# Designing a minibinder for a bacterial core-binding domain

The target is a core-binding (CB) domain-containing protein from Gammaproteobacteria: MDDIPVPLPSTPTRFMDRFRAFIRARQLAYRTETTYCLWVREFIRFHGKRHPESMGAVEVNQWLSHLANNRNVAVNTQKTALNAVVFMYHQFLGRELGELQFSRVGTHERGISSPLDMAASGPGF

The starting design is a 64-residue minibinder: PPPSPAEEERRRRWWFEPDPEDERIHSNMLLALRILASGLAPDVDGSNPERFGALYDRVARARQ

Modelled complex:
Amino acid sequence: MDDIPVPLPSTPTRFMDRFRAFIRARQLAYRTETTYCLWVREFIRFHGKRHPESMGAVEVNQWLSHLANNRNVAVNTQKTALNAVVFMYHQFLGRELGELQFSRVGTHERGISSPLDMAASGPGF
Amino acid sequence: PPPSPAEEERRRRWWFEPDPEDERIHSNMLLALRILASGLAPDVDGSNPERFGALYDRVARARQ
């Protein structure tokens, strides 16, 4: 059995330790805890380890667009990434992100493209 | 007023001290995402956080 919970200090002071402790206090499944921590680490890392309180919907949209366009992350997987970050902001930090908009800018085509596909995923107008 | 340079430095350090696992975790995360994108884990719905977490754990364990 390799599903041993990550050890936590009894008085967590670092952001990721506090976030993980918060998830455990809500009695979420351990693998959900793992997933949320992974996505939050990736989001913060993408922006040069800026504190989440200095970031918002713009930074989330930039990150999700990067996942879609540069990492080929499928929409369903992007939903998990989004849910993890929204959980951090809304539940853990007590902040609302507001309306999120992100676009899929092209695909991995270098010479083959559907350039109008991104307009269909835009905010609508 | 805008935060001082010292406050910005403290905010950057809030994350961690240098963590030798940070690059390994990132590398494992990228591999898990590539496995999902390529269809090599058809039992994993990337929208299910428990199944995504299980995929990550399998990757991390295989690369130890």

The site is mostly helical, with a hydrophobic patch around target L38 and W39 flanked by basic residues such as R31, R41, R45 and R71. The binder's first helix sets W14 and W15 against target F15, M16 and I44. Its second and third helices meet over the patch, and the loop between them reaches target N76 and T80.

All structures here are models, and their effects on binding are estimates that no experiment has tested. Each variant is compared with the template, the best design up to that point.

## F16M and F52H

Binder F16, in the loop after helix 1, rests against target K49, while F52 in helix 3 lies on target T35 and W39. Changing them to methionine and histidine is predicted to destabilize the complex severely, and no reliable binding arrangement emerges. Polar histidine may be a poor neighbor for target W39, although either mutation could be responsible.

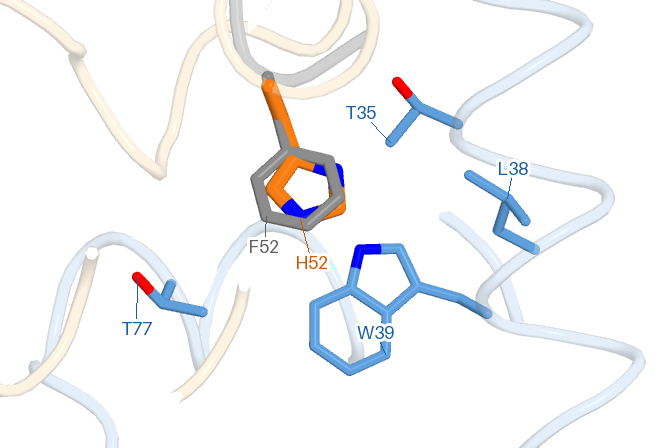
F52H is shown with target T35, L38, W39 and T77, with the old side chain gray, the new one orange and target residues blue. Dashes in these pictures mark polar contacts in a single prediction; the text counts only contacts that most of the models share.

## F16G

Here glycine alone removes the ring that binder F16 lays against target K49. The variant ranks higher and becomes the template.

G16 only grazes target R14, but binder R11 and W14 now contact target K49, and W14 gains a backbone hydrogen bond with target F15. Losing the bulky ring, or gaining backbone flexibility, probably lets helix 1 settle closer. Since the ring is dispensable, F52H becomes the stronger suspect in the previous variant.

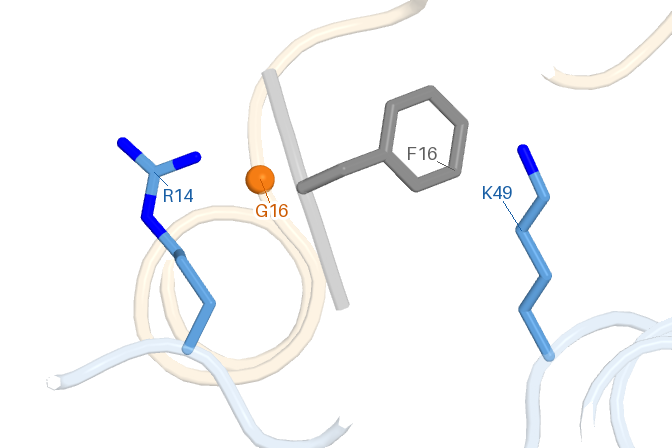
F16G is shown with target R14 and K49.

## N48A

Binder N48, in the loop before helix 3, makes only glancing contact with target T80. With alanine in its place, the predicted effect is neutral, and the template stays.

A48 brushes the same threonine, and binder A54 loses contact with target R31. The asparagine amide appears to contribute little.

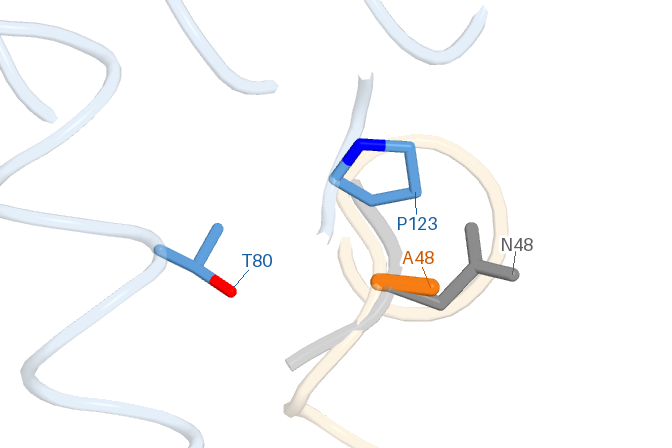
N48A is shown with target T80 and P123.

## L33I and G53N

Binder L33 in helix 2 touches target W39 and V73, and the backbone of G53 in helix 3 hydrogen-bonds to target T35. The variant with isoleucine and asparagine ranks about level with the template and is not adopted.

I33 keeps target W39 and trades V73 for R71. N53 lies against target T34 and T35, hydrogen-bonding to T35 and the R31 backbone. Meanwhile, binder S47 loses its bond to target T80, and P49 leaves target T32. The gains and losses may simply cancel.

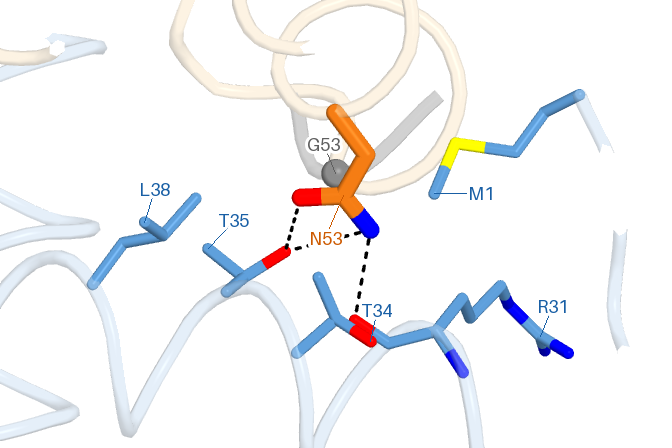
G53N is shown with target R31, T34, T35 and L38.

## P2S and L30D

Binder P2, near the amino terminus, has no lasting target contact, whereas L30 in helix 2 leans on target R71. Serine and aspartate at these positions leave the predicted stability essentially unchanged, so neither is kept.

S2 also makes no steady contact. D30 forms a salt bridge and a backbone hydrogen bond with target R71. The charges match, but the cost of stripping water from both partners may offset their attraction.

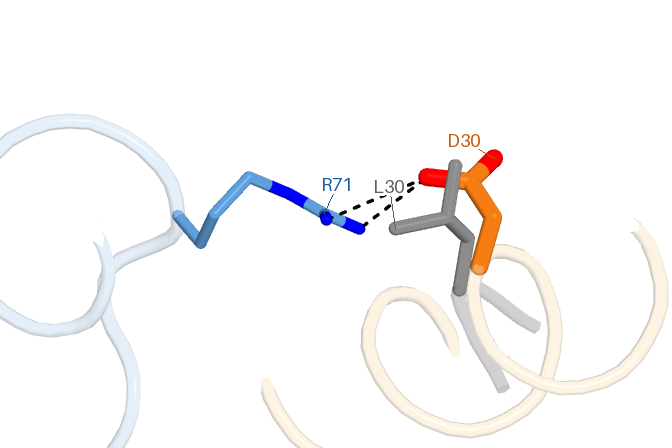
L30D is shown with target R71.

## L30D and G46P

L30D again replaces the leucine beside target R71, now paired with proline at binder G46, whose backbone hydrogen-bonds to target T80. This combination is predicted to stabilize the complex, and both mutations enter the template.

D30 pairs with target R71. P46 preserves the bond to target T80 and adds packing against N76 and T77. Because L30D brought no gain alongside P2S, proline is the likelier contributor, though it is not tested alone. Its ring may both fill space and stiffen the loop.

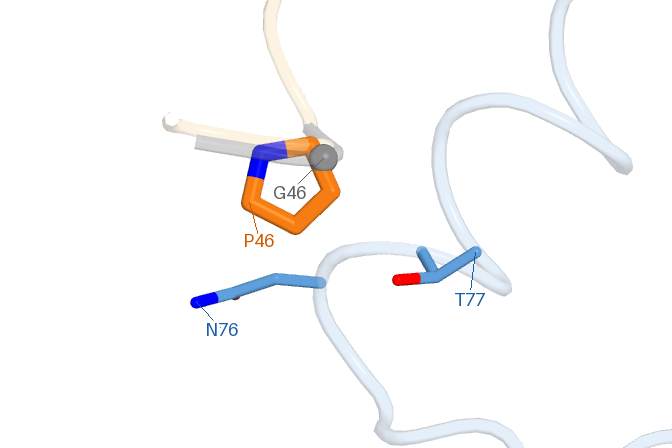
G46P is shown with target N76 and T77.

## E23F and A54G

Binder E23 in helix 2 forms a salt bridge with target R45, and A54 in helix 3 touches target R31. Substituting phenylalanine and glycine has a strongly negative predicted effect.

The binder has no dependable modeled position, so new contacts cannot be assigned. Phenylalanine cannot supply the charge pair, and glycine tends to weaken helices; either or both could explain the drop.

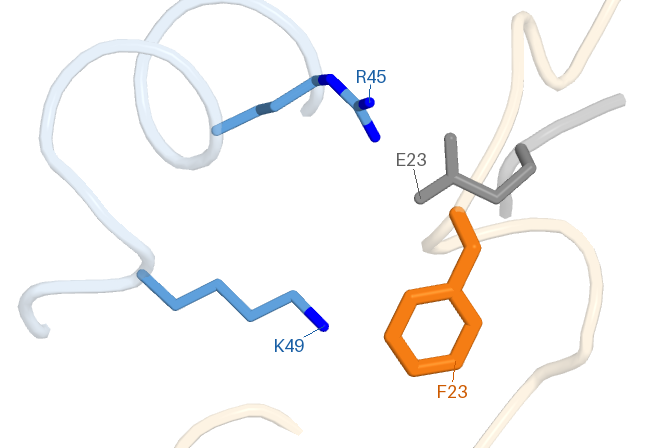
E23F is shown with target R45 and K49, with the variant superimposed on the template's pose.

## P49T and Y56F

In helix 3, binder P49 sits against target T32 and T35, with a backbone hydrogen bond to T35, while Y56 covers target L38. Threonine and phenylalanine give a variant that ranks lower, and it is set aside.

F56 still covers target L38. T49 keeps its contacts with target T35 but meets T32 through a hydrogen bond instead of packing. Nearby, binder S47 loses its bond to target T80, and E50 shifts from target A29 to R31. Proline may help position the start of this helix, although the missing tyrosine hydroxyl could also matter.

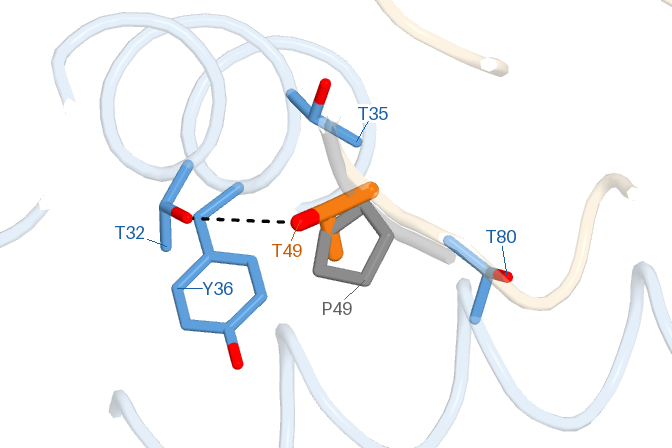
P49T is shown with target T32, T35, Y36 and T80.

## R13Y and P46H

Binder R13 in helix 1 lightly touches target T13 and R14, and P46 rests on target N76 and T77. With tyrosine and histidine, the variant ranks far below the template.

Y13 finds no steady partner. H46 retains the backbone bond to target T80 but loses the proline's packing. That fits a useful role for the ring, yet the large drop may also reflect losing the arginine.

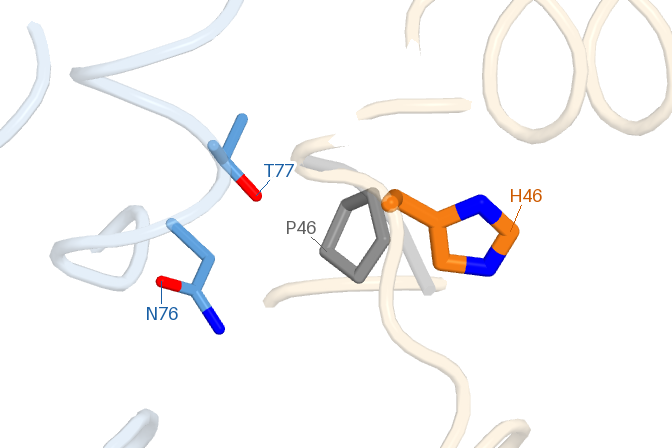
P46H is shown with target N76 and T77.

## R13I and L36M

Isoleucine replaces binder R13, at the fringe of target T13 and R14, and methionine replaces L36, which just reaches target T77 from helix 2. The pair is predicted to destabilize the complex and is dropped.

Both new side chains make the same faint contacts as before. Elsewhere, binder P46 slips off target N76 and T77, W15 leaves target R41, and binder R34 approaches the like-charged target R71. The penalty may therefore come indirectly, through a shift in how the binder sits.

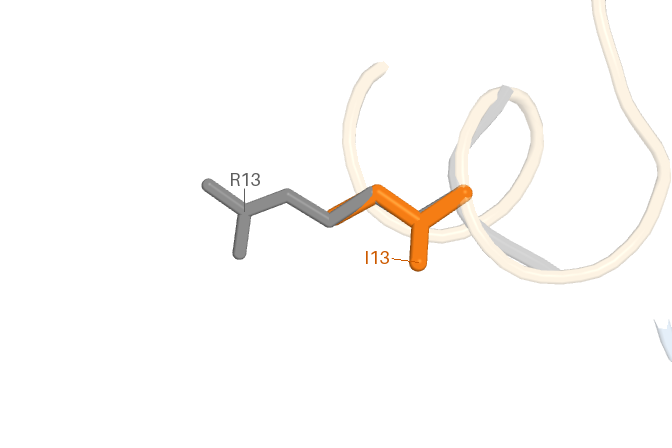
R13I is shown with no target residue close enough to draw.

## D22E and R51E

Binder D22 in helix 2 forms a salt bridge with target R41, while R51 in helix 3 has no regular partner on the target. Both become glutamate. The predicted effect is positive, making this the new template.

The longer E22 pairs with target K49 instead, and binder W15 loses contact with target R41. E51 has no steady contact, but reversing its charge could suit this basic site at a distance. The two contributions cannot be separated.

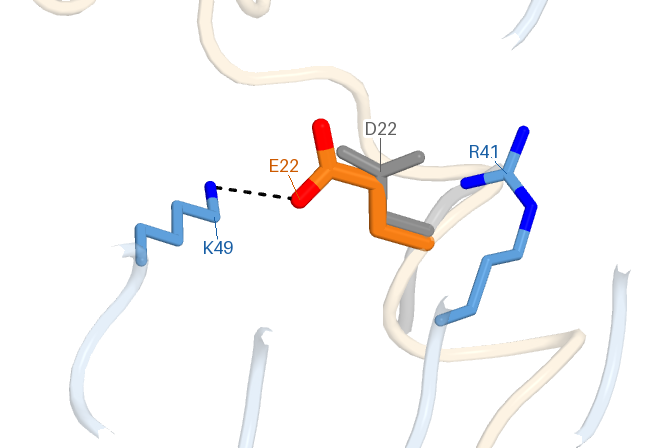
D22E is shown with target R41 and K49.

## D30G

Glycine removes the side chain that links binder D30 to target R71 through a salt bridge. The ranking hardly moves, and the template keeps D30.

G30 only skims the arginine. This single mutation suggests that the bridge adds little, in agreement with the neutral result for P2S with L30D.

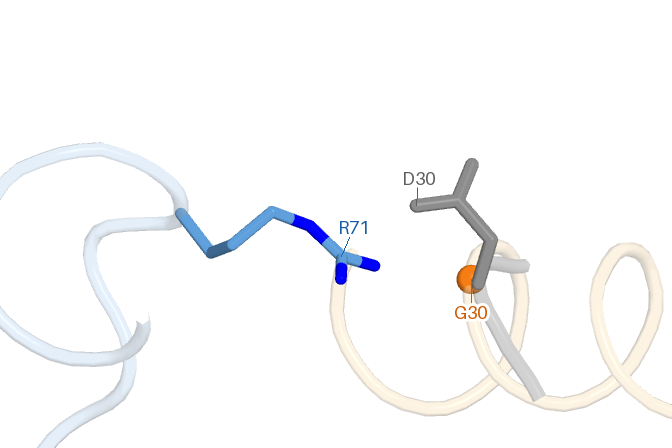
D30G is shown with target R71.

## R13S and E22D

In the current template, binder R13 makes a backbone hydrogen bond to target R14, and E22 pairs with target K49. Serine at 13 and a return to aspartate at 22 are predicted to destabilize the complex greatly.

D22 bridges both target R41 and K49, but S13 has no lasting contact, and binder R11 lets go of target K49. An extra salt bridge thus does not guarantee a better prediction. Every variant lacking binder R13 ranks lower, hinting that it supports helix 1, though each carries another mutation.

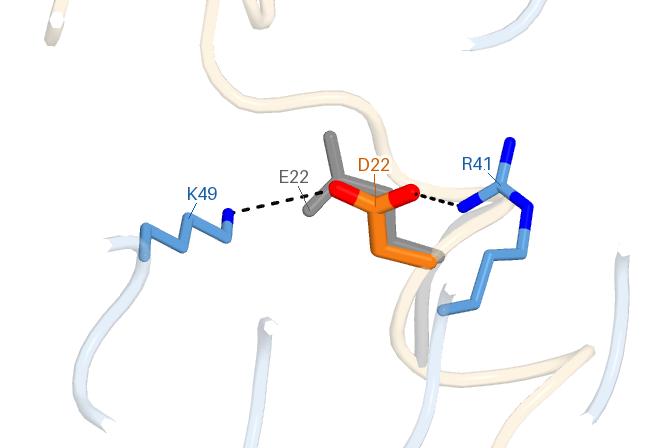
E22D is shown with target R41 and K49.

## M29N and P49L

Binder M29 in helix 2 spans target L38, W39 and E42, while P49 lies on target T32 and T35. Asparagine and leucine send the variant much lower in the ranking.

N29 reaches only target L38. L49 packs against both threonines but loses the backbone bond to target T35, and binder S47 again loses its bond to target T80. A short polar side chain probably covers the hydrophobic patch poorly, and removing proline may disturb the adjoining loop.

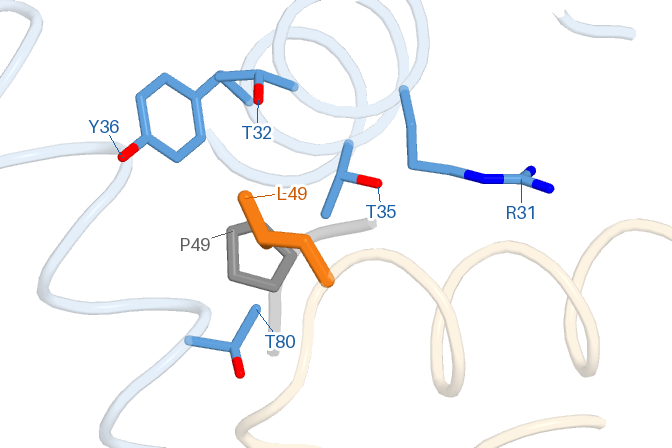
P49L is shown with target R31, T32, T35, Y36 and T80.

## E22M and M29G

Methionine replaces binder E22, the partner of target K49, and glycine replaces M29 over target L38, W39 and E42. The predicted effect is sharply negative.

No trustworthy bound structure results. The variant gives up a charge pair and a central hydrophobic side chain, and puts glycine within a helix, so several causes are plausible.

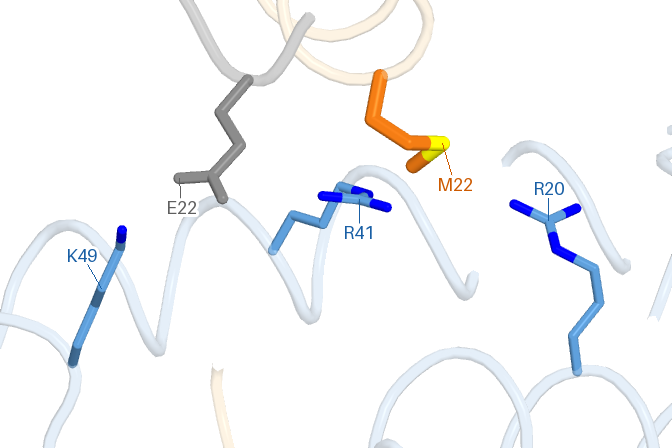
E22M is shown with target R20, R41 and K49, with the variant overlaid on the template's pose.

## R11E and E23Y

Binder R11 in helix 1 lies along target K49, and E23 pairs with target R45. With glutamate and tyrosine, the variant ranks lower and is not retained.

E11 touches and hydrogen-bonds to target H51, while Y23 has no stable contact. Binder W15 gains target F15 and H51, but W14 loses target I44, K49 and R50. The new contacts apparently fail to compensate for the displaced tryptophan and the lost salt bridge.

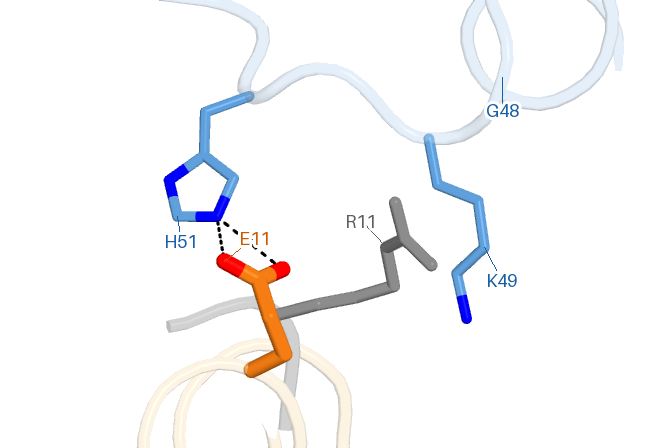
R11E is shown with target G48, K49 and H51.

## The resulting design

The best design carries F16G, D22E, L30D, G46P and R51E. It ranks far above the start, with a confidently modeled interface.

Its sequence is: PPPSPAEEERRRRWWGEPDPEEERIHSNMDLALRILASGLAPDVDPSNPEEFGALYDRVARARQ

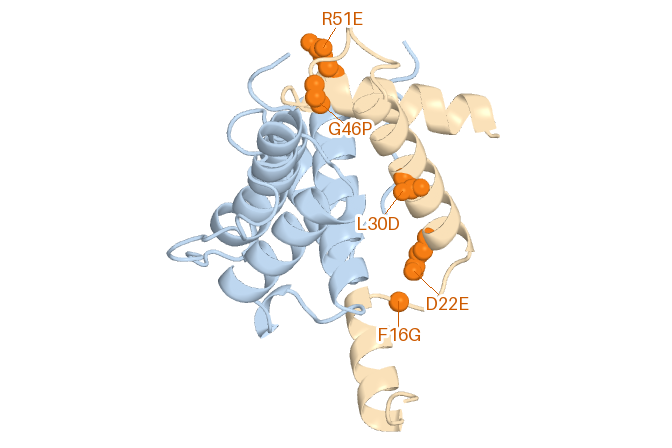
The whole complex is shown with the target pale blue, the binder pale orange and the side chains that differ from the start as orange spheres.

## What this target wants from a binder

The predictions favor hydrophobic coverage of two regions. Binder W14 and W15 cover the surface around target F15, M16 and I44, helped by glycine at binder position 16. Binder M29, L33, F52 and Y56 cover target L38 and W39. Prolines are preferred at binder 46, against target N76 and T77, and at 49, against target T32 and T35.

Around these regions, the models favor glutamates at binder 22 and 23, facing target K49 and R45, and retaining binder R13. Binder positions 30 and 48 appear more forgiving.

The changes to avoid are small or polar residues at binder 29, histidine at 52, uncharged residues at 22 or 23, and loss of either interface proline. These cautions come from paired mutations, so each individual effect remains an inference.